The target is a probable Fe(2+)-trafficking protein from Myxococcota, and the binder is a 126-residue nanobody. Residues are numbered sequentially along each chain, not by an antibody scheme.

Target sequence: MARNVTCIKLGREAEGLEKPPFKGDLGQRVFDNVSKDAWRMWLEHSKMLINEYRLDLTSEQGQRIWMTELEKYFWGDGSELPPEFQPKG

Starting nanobody: QVQLQESGGGLVAAGGSLRLSCAASGNTSSIFITGWYRQAPGKERELVASILNDGGTNYADSVKGRFTISRDNAKNTVYLAMASLKPEDTAVYYCAAILLLPSDDADDDDMFSNYWGQGTQVTVSS

Predicted structure:
């Protein structure tokens, strides 16, 4: 019943999302290549980004940063930890 | 669909305390983050504090140590406890809920749905 994907983050078959998380090419790419478990991992990672960058997800800039980091998380070198893990100001 | 109702605003002397409440109804299980925002006359709306669905919190530097955001899941209510209030804290305070929604609608360009309360006035007298 549940559909499976070859999850790019986990490197194995895993249960996929029931539908794309958002419309457009990136949303479809996530739907095709990212499992439910990997999506949850991204959501947890993104909370660190929201906290460290103080992202305002009601704003276009905040959403754009979140989406850019999403793409890096799955298809880039990985999303880097925010600089605030090195507390220096 | 989420509906938010703020309460707890009012007039308070400098150094005083106040607790704002944001009661949520509707599809509250989909809320990813709840935030308190404020807008003083002639200024842009700013994020004051936020609480993530896992309980993580974030604060603007101007309120750290004085304000505390918290959530009562049984009541679907998020609170902003404000202490050591200053005249600079005078503003209309808004509650906002941010939902991450799967794409159900071909016309929806955003994965974030934002719902706002009507706002509650906080006035801190000197």
């Amino acid at each position: 019943m549940a559909r499976n994907v070859t999850c790019i983050k986990l490197g194995r078959e895993a249960e996929g999302l029931e539908k794309p998380p958002f419309k457009g090419d990136l949303g479809q790419r996530v739907f095709d290549n990212v499992s439910k478990d990997a999506w949850r991992m991204w959501l947890e990672h993104s909370k660190m980004l929201i906290n460290e960058y103080r992202l305002d997800l009601t704003s276009e800039q905040g959403q754009r940063i979140w989406m850019t980091e999403l793409e890096k998380y799955f298809w880039g070198d990985g999303s880097e930890l925010p600089p605030e893990f090195q507390p220096k100001g | 669909q989420v509906q938010l109702q703020e309460s707890g605003g009012g007039l308070v002397a400098a150094g005083g305390s106040l607790r704002l409440s944001c009661a949520a109804s509707g599809n509250t299980s989909s809320i990813f983050i709840t935030g308190w925002y404020r807008q003083a006359p002639g200024k842009e709306r700013e994020l004051v504090a936020s609480i993530l669905n896992d309980g993580g919190t974030n604060y603007a530097d101007s309120v750290k140590g004085r304000f505390t955001i918290s959530r009562d899941n049984a009541k679907n209510t998020v609170y902003l406890a404000m202490a050591s209030l200053k005249p600079e804290d005078t503003a209309v305070y808004y509650c906002a809920a941010i939902l991450l929604l799967p794409s159900d609608d071909a016309d929806d360009d955003d994965m974030f749905s934002n719902y706002w309360g009507q706002g509650t006035q906080v006035t801190v007298s000197s």

In the starting design, CDR1 rests on a target helix, with F32 against the target's K47, I50 and nearby L57. CDR2 meets the target's K47, N51 and R54, while framework residue Y37 hydrogen-bonds to the target's D56. The long CDR3 reaches from the target's K19–K23 loop across W66 to L57 and T58. All structures and outcomes here come from computational prediction rather than measurement, so real binding may differ.

The first design combines P102F, A106M, F112L and N114F, and is predicted to bind about as well as the start. F102 finds the target's L17 and W39, M106 trades a backbone hydrogen bond to K23 for contact with K19 and P21, and F114 adds L57. Meanwhile L112 loses the phenylalanine's packing against the target's L57, Q63 and W66. Gains and losses may cancel, and the starting design stays.

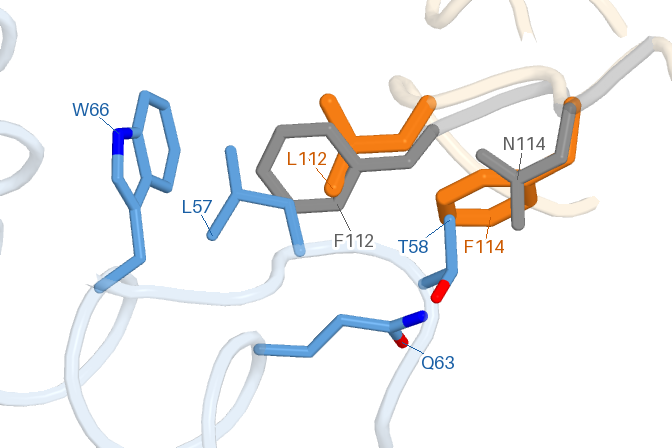
N114F and F112L near the target's L57, T58, Q63 and W66, with old side chains in gray, new ones in orange and target residues in blue. Each close-up shows one of several predicted models, with close polar atoms joined by dashes; the text goes by what most predictions agree on, which may be fewer bonds.

With G56S, D109G, D110L and M111P, the nanobody is far more likely to bind, by the model. D110 only grazed the target's Q63, whereas L110 lies against E60, Q63 and R64, whose side chains offer nonpolar stretches. P111 keeps the target's F22 and W66, gives up W39 and adds Q63 and M67. The binder's F112 gains a backbone hydrogen bond to Q63. G109 forfeits a salt bridge to the target's K23, and S56 just brushes N51. A closer CDR3 fit plausibly explains the gain, though no single swap can be credited. This becomes the best design so far.

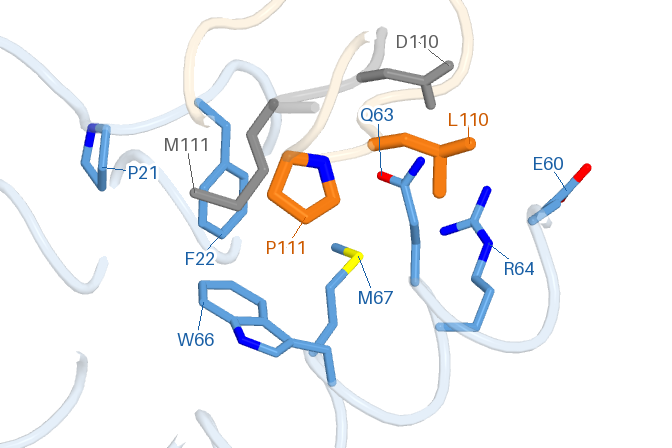
M111P and D110L beside the target's P21, F22, E60, Q63, R64, W66 and M67.

Adding F32Y, L100F, L110I and N114Y gives a poorer predicted binder. Y32 hydrogen-bonds to the target's S46 and the backbone of L43 but leaves L57, and F100 meets L43 as leucine did. Y114 bonds to the target's Q63 and the backbone of L57. However, I110 keeps only Q63, and the binder's F112 loses its backbone bond. The new hydrogen bonds apparently do not offset these losses, and the set is dropped.

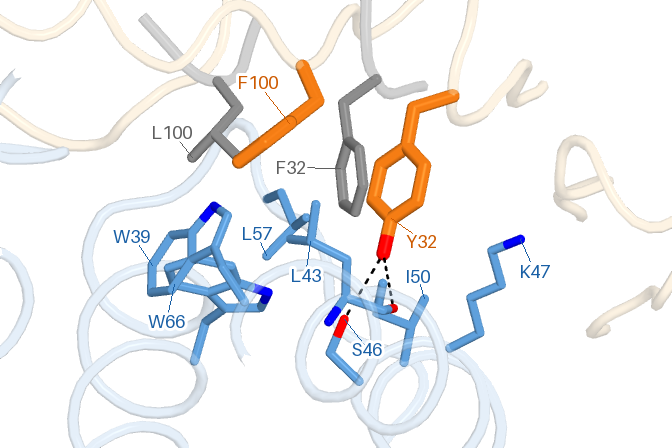
F32Y and L100F with the target's W39, L43, S46, K47, I50, L57 and W66.

P111V alone is predicted to bind far worse. Valine still touches the target's F22, W66 and M67, but both it and the binder's L110 lose Q63. That modest change suggests proline offers more than surface: its ring restricts the backbone and may hold the loop in shape. Proline stays.

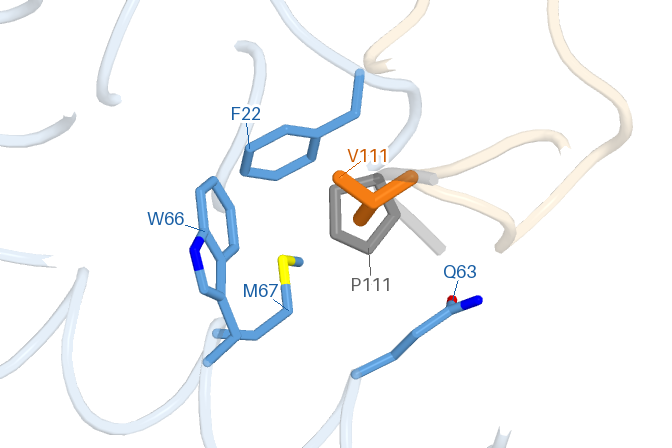
P111V among the target's F22, Q63, W66 and M67.

Next, F112T makes binding less likely, by the model. Phenylalanine lay against the target's L57, Q63 and W66, while threonine makes no lasting contact. It is probably too short and polar for this largely hydrophobic patch, and is not kept.

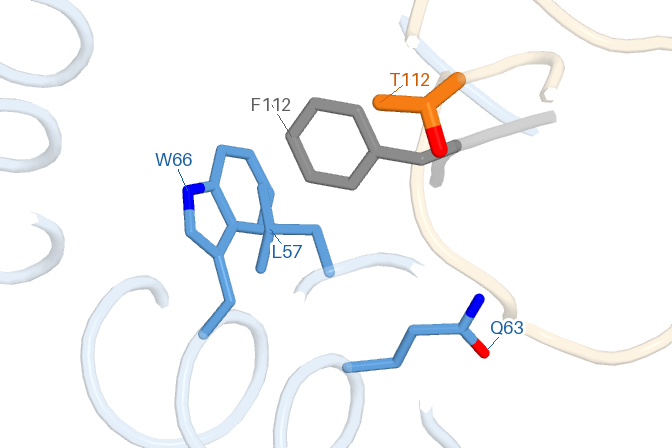
F112T facing the target's L57, Q63 and W66.

The design with F32W, S56L, P102W and D108S is predicted to bind worse. L56 gains packing on the target's K47 and N51, and W102 on K19 through P21. But W32 holds only I50, losing K47 and L57, and S108 gives up a backbone hydrogen bond to the target's R64. Either loss could matter, and the swaps are discarded.

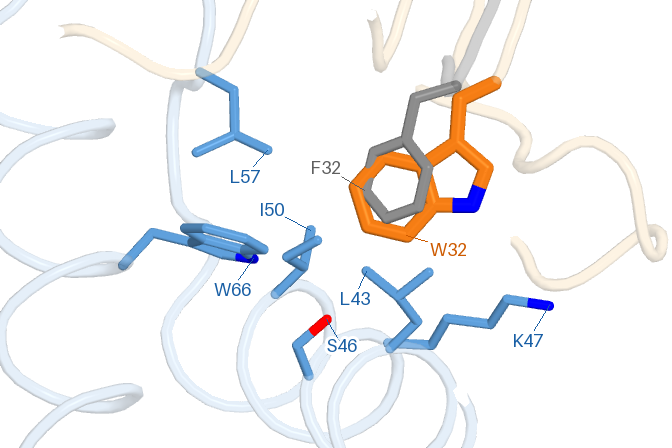
F32W near the target's L43, S46, K47, I50, L57 and W66.

L52W leaves predicted binding essentially unchanged. Tryptophan keeps the target's K47 and reaches I50, but the binder's F32 and I33 lose I50. The larger ring seems merely to take over its neighbors' contact, so leucine remains.

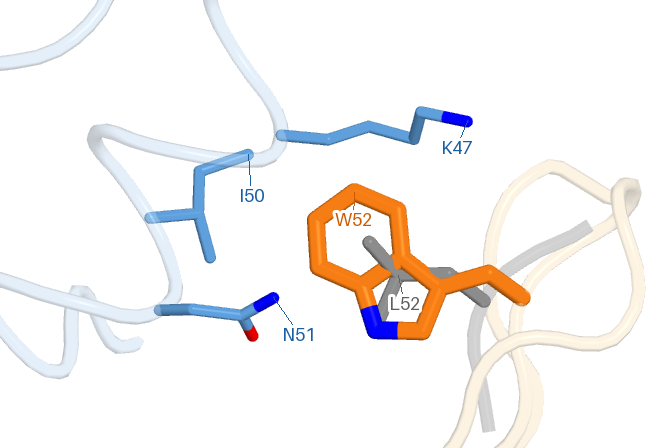
L52W beside the target's K47, I50 and N51.

Going smaller with L52T yields a comparable predicted binder too, and is not adopted. Threonine lies against the target's K47 just as leucine does, suggesting that this position tolerates a range of sizes.

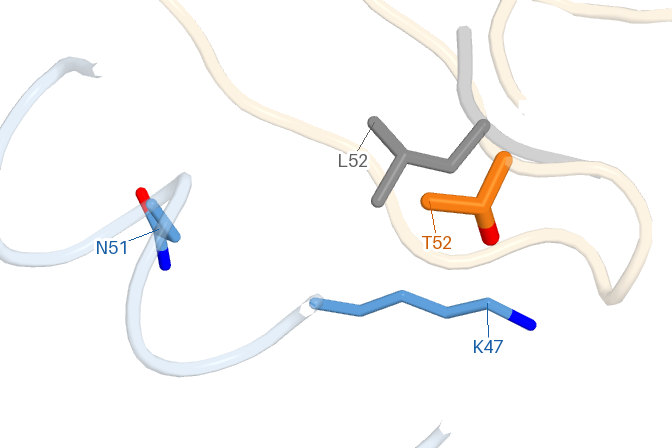
L52T next to the target's K47 and N51.

Together, N58S, G109E, L110I and P111G are less likely to bind, by the model. S58 loses a hydrogen bond to the target's N51, and E109 only skims K23 despite its opposite charge. I110 exchanges the target's E60 and R64 for M67, while G111 abandons nearly all of proline's packing. The binder's F112 again loses its backbone bond. A looser CDR3 is a plausible cause, and none of these swaps is retained.

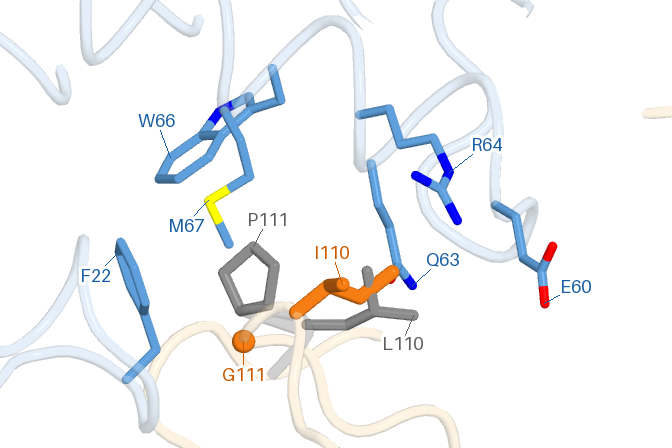
L110I and P111G with the target's F22, E60, Q63, R64, W66 and M67.

S56T makes little difference to predicted binding. Serine only brushed the target's N51 and threonine finds no stable partner, so little seems to be at stake. Serine stays.

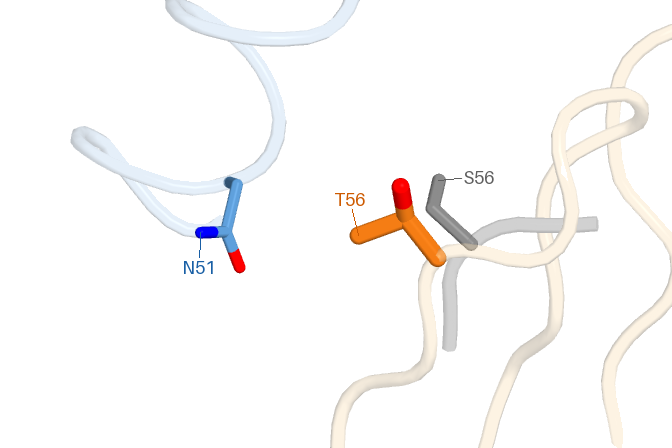
S56T near the target's N51.

With F32E, the design is a poorer predicted binder. Glutamate forms a salt bridge with the target's K47 but surrenders the ring's packing on K47, I50 and L57, and CDR3 loses contacts too. A charge pair appears to be a poor substitute for covering this nonpolar surface, so F32 is kept.

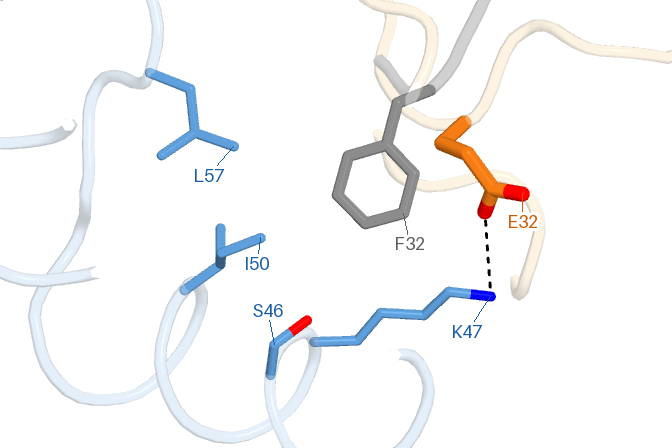
F32E by the target's S46, K47, I50 and L57.

Combining D54G, D104N, G109S and F112G makes binding far less likely, by the model. The nanobody cannot be placed reliably, so its new contacts are unknown. Removing the ring of F112 is a reasonable suspect given the threonine result, but the other swaps may contribute. The best design so far is unchanged.

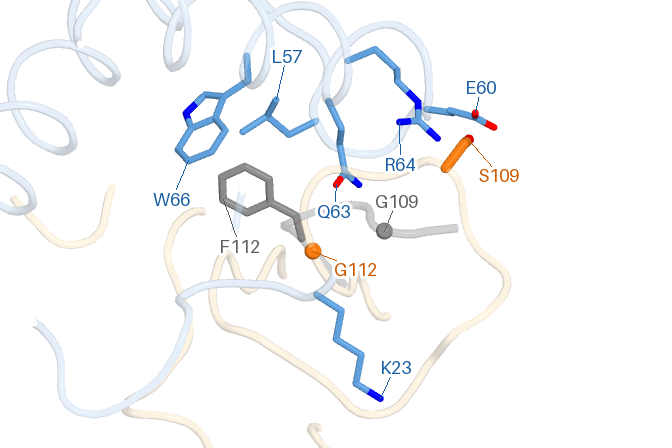
F112G and G109S, with the variant laid onto the earlier design's pose, near the target's K23, L57, E60, Q63, R64 and W66.

F112W is predicted to bind about equally well. Tryptophan keeps the target's L57 and W66 while losing Q63, which suggests that aromatic coverage of the hydrophobic pair is enough. With no clear gain, phenylalanine remains.

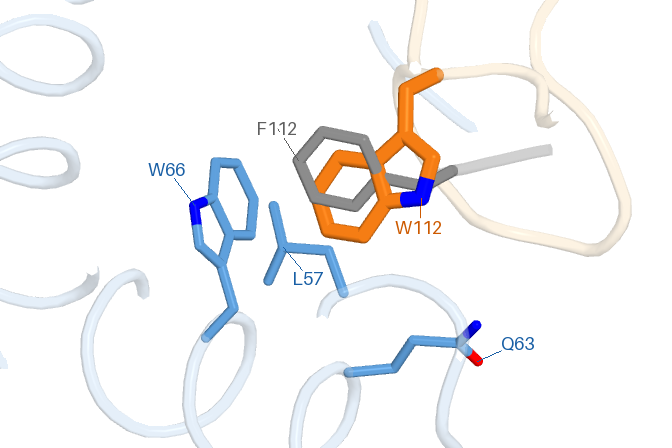
F112W against the target's L57, Q63 and W66.

S103A gives a better predicted binder. In the best design so far, serine hardly reaches the target's K23. Alanine nestles against P20, F22 and K23, and its backbone hydrogen-bonds to that of P20. Removing a hydroxyl may let the two loops settle closer together. The swap is carried forward.

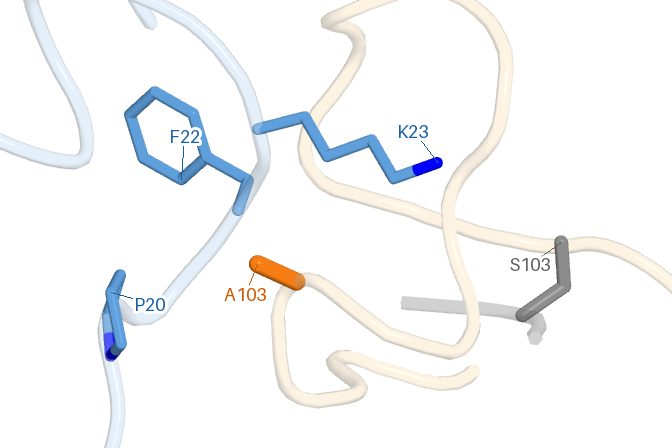
S103A, with the old binder laid onto the new pose, beside the target's P20, F22 and K23.

On that background, F32L is predicted to bind worse. Phenylalanine here spans the target's L43, K47, I50 and L57, whereas leucine only grazes K47. The binder's A103 also loses its hold on P20. Hydrophobicity alone seems insufficient without the ring's shape and reach, and the swap is dropped.

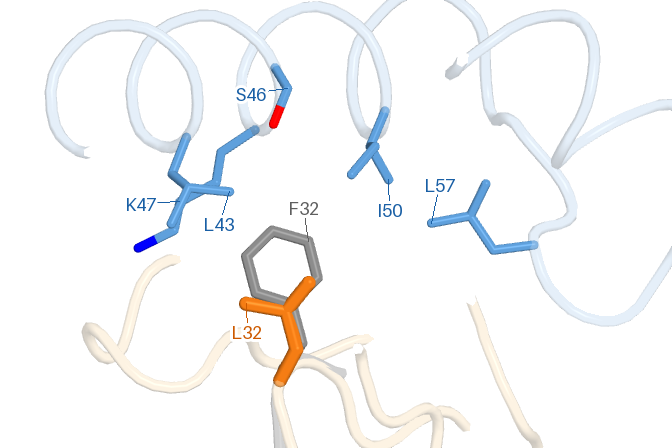
F32L near the target's L43, S46, K47, I50 and L57.

N114Y, now on its own, is more likely to bind, by the model, and is kept. Asparagine simply rested on the target's T58; tyrosine does so and also hydrogen-bonds to its backbone. Elsewhere the binder's L52 gains the target's I50 and N51, while its D61 and K64 part from R54, removing both a salt bridge and a like-charge pairing. The same swap appeared earlier in an unfavorable group, which shows how a combination can hide a useful change.

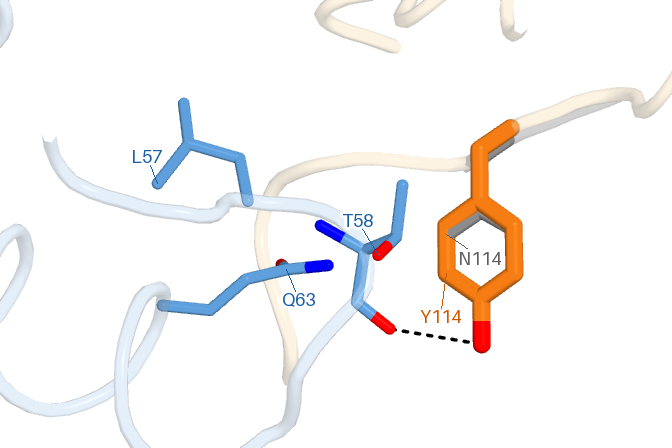
N114Y beside the target's L57, T58 and Q63.

The best design overall carries G56S, S103A, D109G, D110L, M111P and N114Y. It has a confidently modelled interface and is predicted to bind far better than the start.

Final nanobody: QVQLQESGGGLVAAGGSLRLSCAASGNTSSIFITGWYRQAPGKERELVASILNDGSTNYADSVKGRFTISRDNAKNTVYLAMASLKPEDTAVYYCAAILLLPADDADDGLPFSYYWGQGTQVTVSS

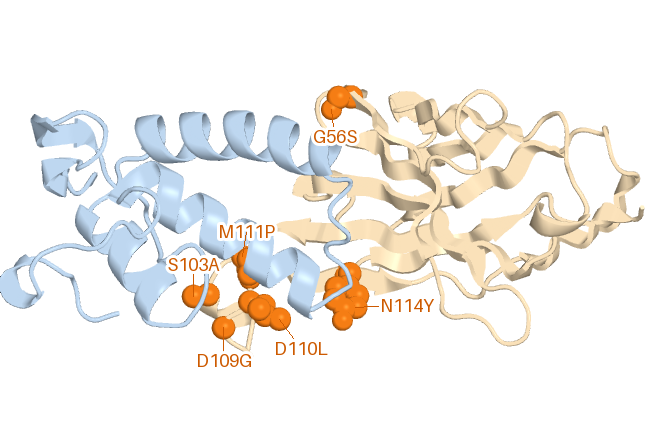
The whole final complex, with the target in pale blue, the binder in pale orange and side chains that differ from the start as orange spheres.

Against this target, the predictions favor close, well-shaped packing in two areas. On the helix bearing the target's K47 and I50, they favor phenylalanine at binder position 32. Around the target's F22, L57, Q63, W66 and M67, they favor proline at binder position 111 and phenylalanine or tryptophan at 112. Leucine at 110 accompanies these in the best design, though it was never tested alone.

On either side, the predictions prefer a small nonpolar alanine at binder position 103, against the target's F22 and K23, and tyrosine at 114, bonding to the backbone of the target's T58. Binder positions 52 and 56 tolerate the single swaps tried. The model argues against replacing the aromatic rings at 32 and 112 with small or charged side chains, disturbing the proline at 111, or giving up packing for an extra salt bridge.